Engineer: The target is a gene transfer agent family protein from Mesorhizobium.

Target sequence: MHDSVTATFGGREITFKIDRQDLPLFEAYAGIPAIEMFMRITGGRWTVQHLKSVLTLASVSADKLAELRQFTGALRRMAPGDTGLIDSYLKGCAPHVRRTLTANPVAQYAILTQAILAGALFGLSAADATFTEQSADGE

Starting minibinder sequence: SSFTPKEIKKRDAALDVVLDLMAKPKIKNKKTGKKMGKVLSDYVFFGDEEEVEEIIKELSPENLKEFKKALKKIKKILNAD

Co-folded model of the target and the binder:
């Protein structure tokens, strides 16, 4: 079983992953549980911000997320879903993803986002862990 | 690039100043408060002077006063030994 997704994203190969130990940070950042996010995306009930949250966080390296977790004062005070404080940090860590999400309609990444969450929550087959731009059958 | 533990502690304290600003009742427009917070957070992590210079031109006198107070505190924290 695979827990990461490799995709061509904005013309580059990017590996997206949310480690299971980082799910609490993801849920604080996104403002909803990961399983609820997965169900919303599967059901077509996502928002642009939901997709951006997953793609941004999943593109940040484990080392950078470990660094972010050391900001215990800021993280303790952060309201669920109030991302502005750490959003600067995360987007600075992944400038290509930030530029791609700014330049392109985000909806085209819904199936990629679903796969990233499935990898974190359940694991993926090898076939499901690789995306090309033409393999996205998004709505 | 990684922050040392000392740099993390300073920036965590600086982010506390950002949160205090965003929570102030004097910041009447919540959208404006979020923008001020984002600019200061970018400054805390990256030293982004350009965003600071741009937002100063947009802020009301009341908001500018509060923004400059927060920025001064942040700079003091980040430059402390």
């Amino acid at each position: 079983m695979h827990d990461s997704v490799t995709a061509t994203f904005g013309g580059r190969e990017i590996t997206f992953k949310i480690d299971r130990q980082d799910l609490p940070l993801f849920e604080a950042y996104a403002g909803i549980p990961a399983i609820e996010m997965f169900m919303r995306i599967t059901g077509g009930r996502w928002t642009v911000q939901h997709l951006k949250s997953v793609l941004t966080l999943a593109s940040v390296s484990a080392d950078k997320l470990a660094e972010l977790r050391q900001f215990t004062g800021a993280l303790r005070r952060m309201a669920p879903g109030d991302t502005g404080l750490i959003d600067s940090y995360l987007k600075g860590c992944a400038p290509h993803v930030r530029r791609t999400l700014t330049a392109n309609p985000v909806a085209q990444y819904a199936i990629l986002t679903q796969a990233i969450l499935a990898g974190a929550l359940f694991g993926l087959s090898a076939a499901d862990a690789t995306f090309t731009e033409q393999s996205a059958d998004g709505e | 690039s990684s922050f040392t533990p000392k740099e993390i502690k300073k920036r965590d304290a600086a982010l506390d100043v950002v949160l205090d600003l965003m929570a102030k009742p004097k910041i009447k427009n919540k959208k404006t408060g979020k923008k001020m917070g984002k600019v200061l957070s970018d400054y805390v992590f990256f030293g982004d002077e350009e965003e600071v210079e741009e937002i100063i031109k947009e802020l009301s006198p009341e908001n500018l006063k509060e923004f400059k107070k927060a920025l001064k505190k942040i700079k003091k924290i980040l430059n402390a030994d």

Analyst: Every structure and every effect on binding described here is predicted by computation, not measured.

Engineer: The first variant makes S2V and I8V in the binder. S2, in a loop, grazes the target's K64 and E67, while I8, in helix 1, rests against its Q70 and F71. What happens?

Analyst: This is expected to be a much weaker binder than the starting design, and it has no reliable placement on the target. Valine is a carbon shorter than isoleucine and may cover the target's F71 less well, though S2V could also contribute.

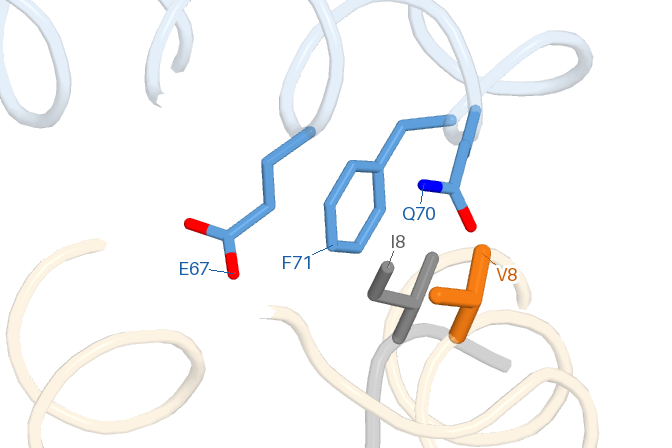
Binder change I8V beside target E67, Q70 and F71, with the old side chain gray, the new one orange and target residues blue. Each close-up shows one of several predicted models, with close polar atoms joined by dashes; the discussion ignores those that don't recur across predictions.

Engineer: What about F3Y with L15Y? The binder's loop residue F3 touches target E67 and F71, with a backbone hydrogen bond to E67. L15, in helix 1, lies against target F71, A74 and L85.

Analyst: A far weaker binder is expected, with no dependable bound structure. Both changes bring a hydroxyl toward largely nonpolar surface, and L15Y adds bulk too. Either might disturb the fit around the target's F71.

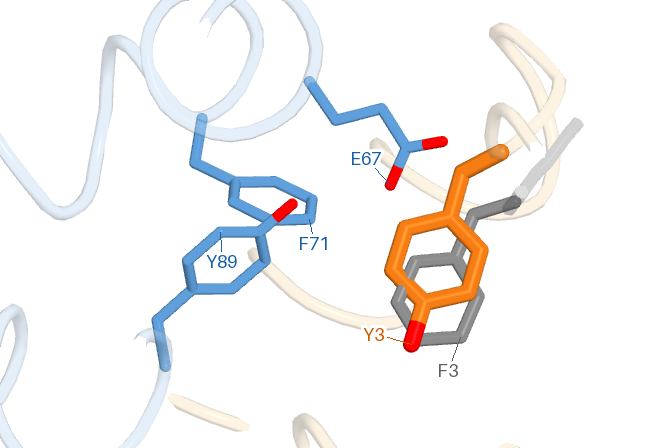
Binder change F3Y with target E67, F71 and Y89.

Engineer: Next come L15I and F46Y. The binder's L15 meets target F71, A74 and L85, and F46, in helix 2, meets target Y89 and G92.

Analyst: The variant is expected to bind much more weakly than the start, and its position is uncertain. Isoleucine branches closer to the backbone than leucine, and tyrosine adds a polar tip. Shape may matter even between similar residues, but the two effects can't be separated.

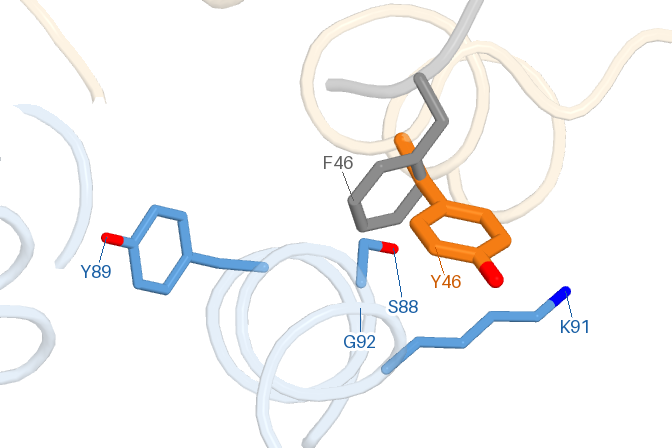
Binder change F46Y with target S88, Y89, K91 and G92.

Engineer: And D12L with D42H? In binder helix 1, D12 touches target F71 and G73 and hydrogen-bonds to the backbone of T72, G73 and A74. In helix 2, D42 hydrogen-bonds to target S88.

Analyst: That pair is expected to make a much weaker binder. No trustworthy complex emerges. Leucine's side chain cannot accept hydrogen bonds from the target's backbone, which is a plausible cost, while the histidine's share is unknown.

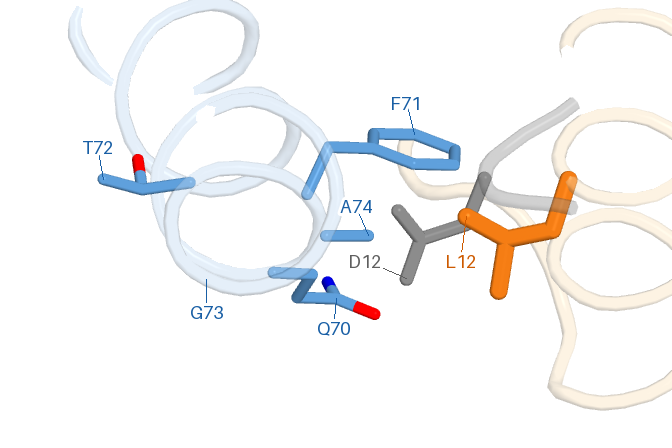
Binder change D12L with target Q70, F71, T72, G73 and A74.

Engineer: Suppose those binder aspartates, facing the target's backbone and S88, change through D12M and D42S.

Analyst: Again the prediction is a far weaker binder, without a settled placement. Methionine is flexible, but it probably cannot replace a carboxylate against backbone amides. Serine might also fall short of the target's S88.

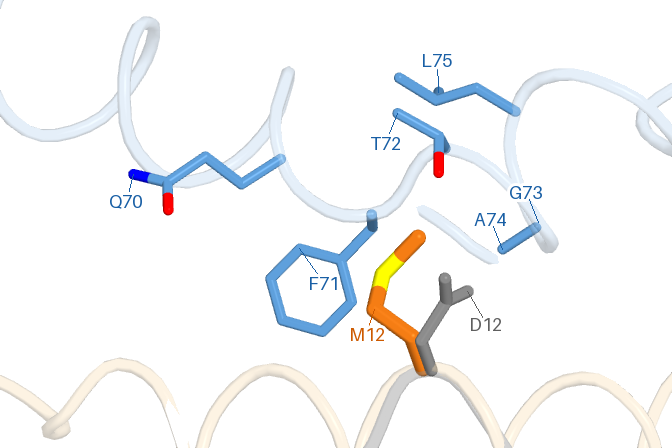
Binder change D12M, overlaid on the earlier design's pose, with target Q70 through L75.

Engineer: How do L15F and D42S fare? The binder's leucine sits against target F71, A74 and L85, and its aspartate bonds to target S88.

Analyst: Binding is expected to be much weaker than for the start, and no contacts can be read reliably. Phenylalanine keeps position 15 hydrophobic, but its rigid ring may not fit where leucine does. D42S could share the blame.

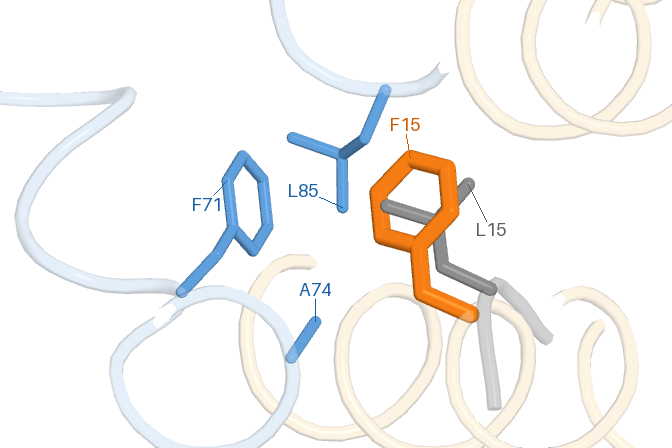
Binder change L15F with target F71, A74 and L85.

Engineer: Take D12E and D42A, at the binder positions that hydrogen-bond to the target's T72 to A74 backbone and to its S88.

Analyst: This too is expected to be a much weaker binder, with no clear docking arrangement. Glutamate keeps the charge with extra reach, while alanine gives up a polar group and most of the side chain. Which matters, or whether it takes both, is unresolved.

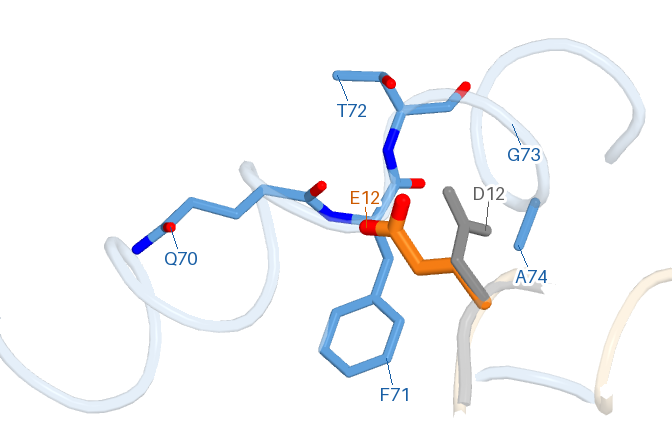
Binder change D12E, overlaid on the earlier design's pose, with target Q70 through A74.

Engineer: What if L15F comes with K38P? The binder's L15 contacts target F71, A74 and L85, whereas K38, in helix 2, only brushes target S88.

Analyst: The expectation is a far weaker binder, and its bound position is unclear. Proline can disrupt a helix, so it could do harm even at the edge of the interface. L15F has now fared badly with different partners, which casts suspicion on the ring without isolating it.

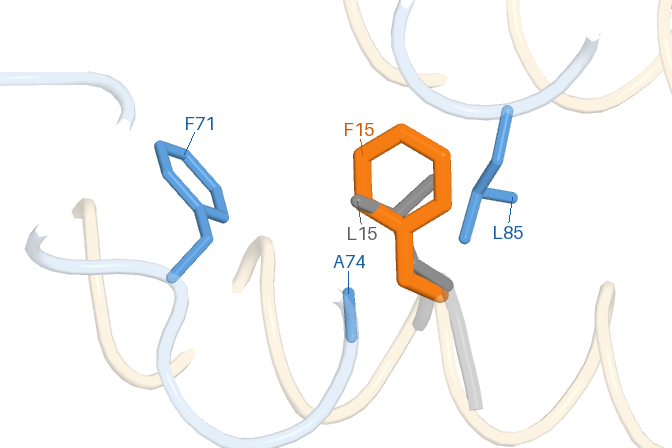
Binder change L15F, overlaid on the earlier design's pose, with target F71, A74 and L85.

Engineer: Now R11Y and F45I. R11, in binder helix 1, leans on target F71, and F45, in helix 2, touches target F71 and Y89.

Analyst: Together they are expected to give a much weaker binder, lacking a convincing fit. Both original residues meet the same target ring, so replacing a flexible chain and an aromatic face at once may undo the packing around F71.

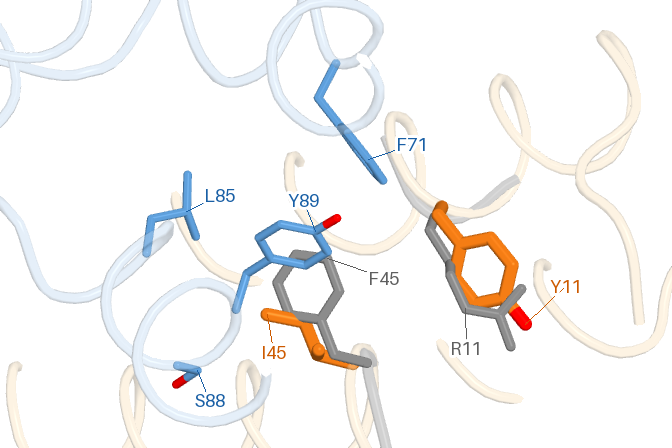
Binder changes F45I and R11Y, overlaid on the earlier design's pose, with target F71, L85, S88 and Y89.

Engineer: What do S2G and D16E do? The binder's S2 lightly touches target K64 and E67. D16, in helix 1, lies against target R77, forming a salt bridge and a backbone hydrogen bond with it.

Analyst: This variant is expected to be a weaker binder than the start. E16 keeps the salt bridge and touches target G73, but loses the other contacts with R77. The binder's G2 just grazes target E67, and its L19 gains contact with target A74. The longer acid may sit less snugly against R77, although glycine could also loosen the loop.

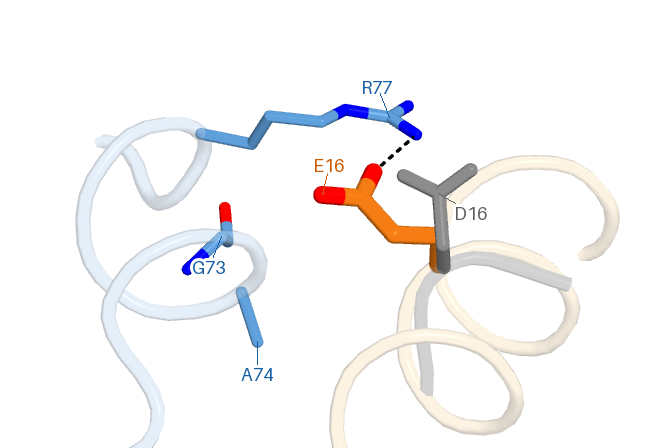
Binder change D16E with target G73, A74 and R77.

Engineer: Consider I8H and D20F, both in binder helix 1. I8 rests on target Q70 and F71, and D20 forms a salt bridge with target R77.

Analyst: A much weaker binder is predicted, with no reliable complex to inspect. Phenylalanine cannot keep the salt bridge, and histidine is more polar than isoleucine beside the target's F71. Either could account for the decline.

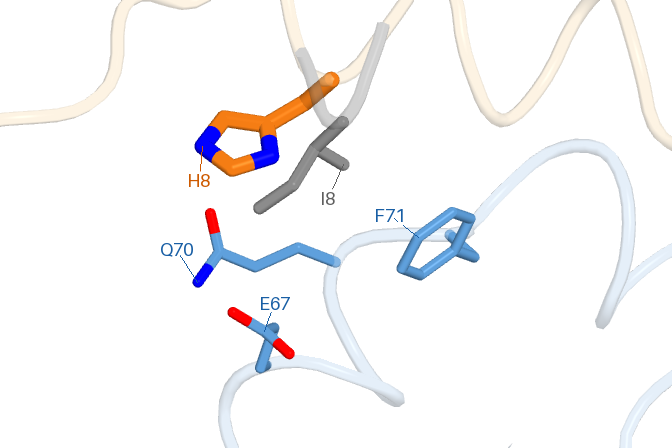
Binder change I8H, overlaid on the earlier design's pose, with target E67, Q70 and F71.

Engineer: And S1W with D16Y? S1, at the binder's tip, skims target K64 and E67, while D16 pairs with target R77.

Analyst: It is expected to be a weaker binder, so the start remains the best design so far. W1 lies against target K64, Y89 and G92, with a backbone hydrogen bond to K64. Y16 touches target G73, A74 and R77, and the binder's D42 and E51 gain salt bridges to target K91. However, position 16 loses its salt bridge, binder D12 loses its bond to target T72, and binder L15 leaves target F71. Those losses may outweigh the added contact.

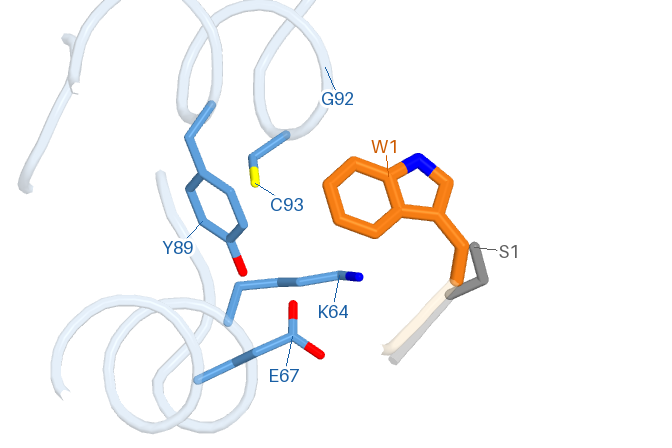
Binder change S1W with target K64, E67, Y89, G92 and C93.

Engineer: How about A23K and F46N? A23, in binder helix 1, has no steady contact with the target, and F46 rests on target Y89 and G92.

Analyst: This is expected to be a much stronger binder, and it becomes the best design so far. N46 hydrogen-bonds to the backbone of target S88, and the binder's D42, D48 and E51 gain salt bridges to target K91. Binder L15 loses contact with target F71, as does binder V18 with target L85. K23 sits near the like charge of target R77, which explains no gain. Removing the bulky ring may let the acids approach K91, but neither change is tested alone.

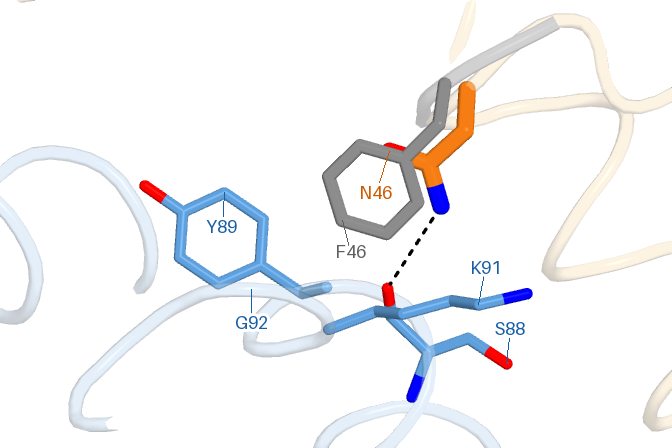
Binder change F46N with target S88, Y89, K91 and G92.

Engineer: With those carried forward, what do R11K and L19F do? In this design, binder R11 touches target F71, and L19, also in helix 1, touches target R77.

Analyst: The result is expected to be a stronger binder, so both changes join the best design so far. K11 still meets target F71, F19 spreads across target A74, R77 and M78, and binder L15 regains F71. The larger ring plausibly covers surface that leucine leaves open, although the lysine may help too.

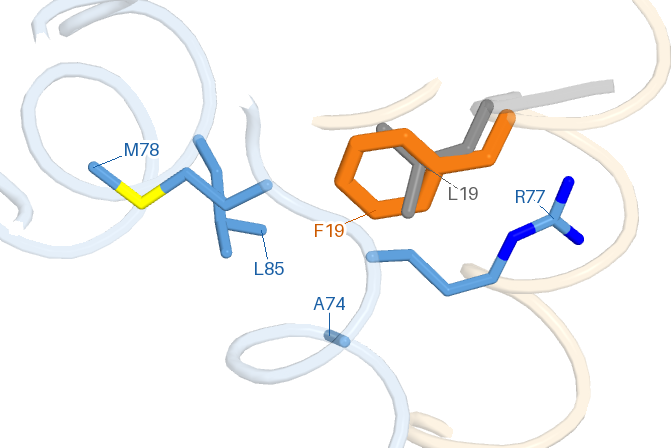
Binder change L19F with target A74, R77, M78 and L85.

Engineer: On that design, take D12E and D42L. Binder D12 touches target F71 and G73 and bonds to the backbone of G73 and A74. Binder D42 hydrogen-bonds to target S88 and pairs with K91.

Analyst: Predicted binding is about the same, and the changes are not kept. E12 preserves the aspartate's contacts and adds a bond to the backbone of target T72, while L42 rests against target S88 and K91. Binder K34 reaches target D82, and binder K38 reaches target G84 and S88, but binder D16 no longer nestles against target R77. Gains and losses may cancel. Glutamate can evidently fit here, so its earlier result may reflect D42A or the different background.

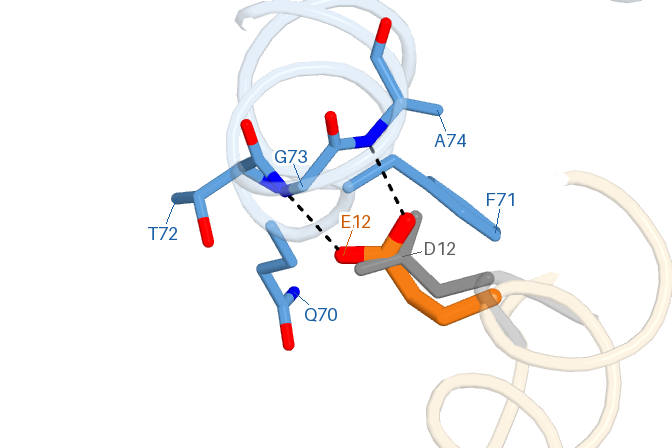
Binder change D12E with target Q70, F71, T72, G73 and A74.

Engineer: What about K11W and E51K? The binder's K11 lies on target F71, and E51, in helix 3, forms a salt bridge with target K91.

Analyst: Against the best design so far, a much weaker binder is expected, with no dependable placement. E51K reverses a charge facing the target's K91, probably turning attraction into repulsion. Tryptophan may also crowd its F71.

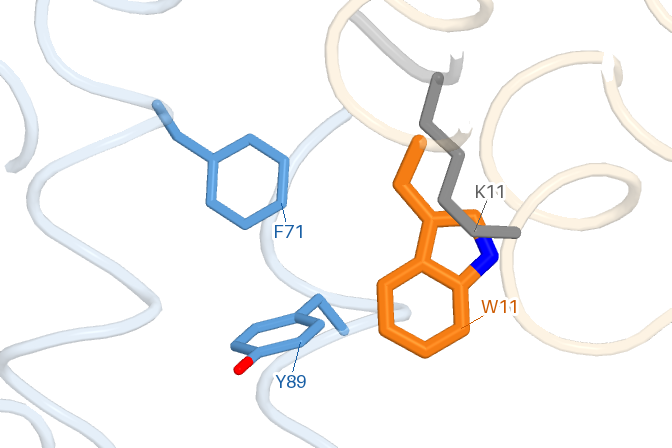
Binder change K11W with target F71 and Y89.

Engineer: Then D12K with D48E? Binder D12 bonds to the backbone of target G73 and A74, and D48, in a binder loop, pairs with target K91.

Analyst: That variant is expected to be a far weaker binder. E48 keeps the salt bridge. K12 still touches target F71, but bonds to the backbone of Q70 instead of G73 and A74. Binder D16 loses its packing and backbone bond with target R77, while binder S1, F3 and D42 gain contacts with target K64, Y89 and S88, respectively. D12K seems the likelier cause, since lysine's charged tip cannot accept hydrogen bonds from backbone amides.

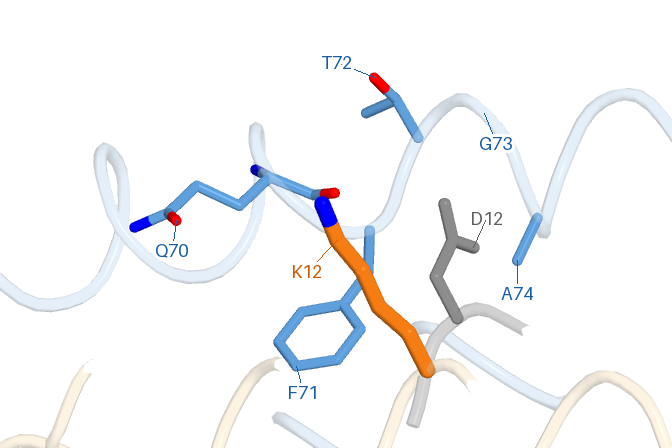
Binder change D12K with target Q70, F71, T72, G73 and A74.

Engineer: How do S41T and D42N fare, in binder helix 2? S41 grazes target S88, and D42 bonds to target S88 and K91.

Analyst: They are expected to leave binding essentially unchanged, so the best design so far stands. T41 settles against target L85 and S88, N42 only brushes S88 and K91, and binder L15 loses target F71. Threonine's extra methyl may offset the lost polar contacts.

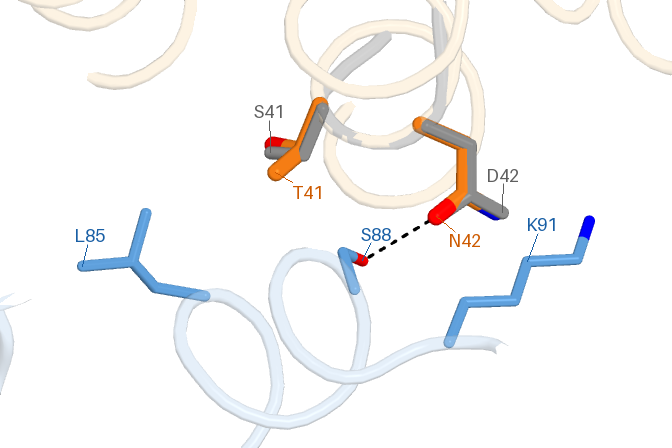
Binder changes D42N and S41T with target L85, S88 and K91.

Engineer: Which design comes out best overall?

Analyst: The one carrying R11K, L19F, A23K and F46N. It is expected to be a much stronger binder than the start, and its interface is predicted with confidence.

Final sequence: SSFTPKEIKKKDAALDVVFDLMKKPKIKNKKTGKKMGKVLSDYVFNGDEEEVEEIIKELSPENLKEFKKALKKIKKILNAD

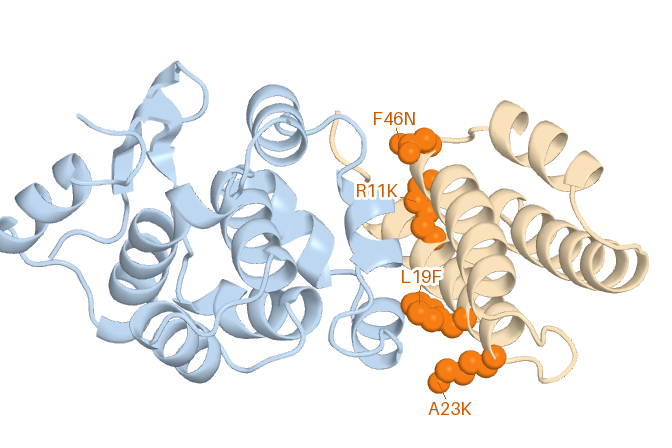
The whole final complex, with the target pale blue, the binder pale orange and side chains that differ from the start as orange spheres.

Engineer: What does this target want from a binder?

Analyst: The predictions favor close nonpolar packing around the target's F71, supplied by the binder's F3, I8, L15, F45 and the long chain of K11. They favor an acid at binder position 12 for the backbone of target G73 and A74. Around the target's R77, they favor the binder's D16 and D20, with an aromatic F19 reaching target A74 and M78.

The target's K91 draws the binder's D42, D48 and E51, though position 42 tolerates leucine or asparagine in some pairings. A small polar residue at binder position 46 is favored together with K23, even though N46 shows no steady contact in the final complex.

Because the changes come in pairs, the warnings are inferences. The predictions argue against nonpolar or positive residues at binder position 12, aromatics or isoleucine at 15, large rings at 11, replacing D16, and a positive charge facing the target's K91.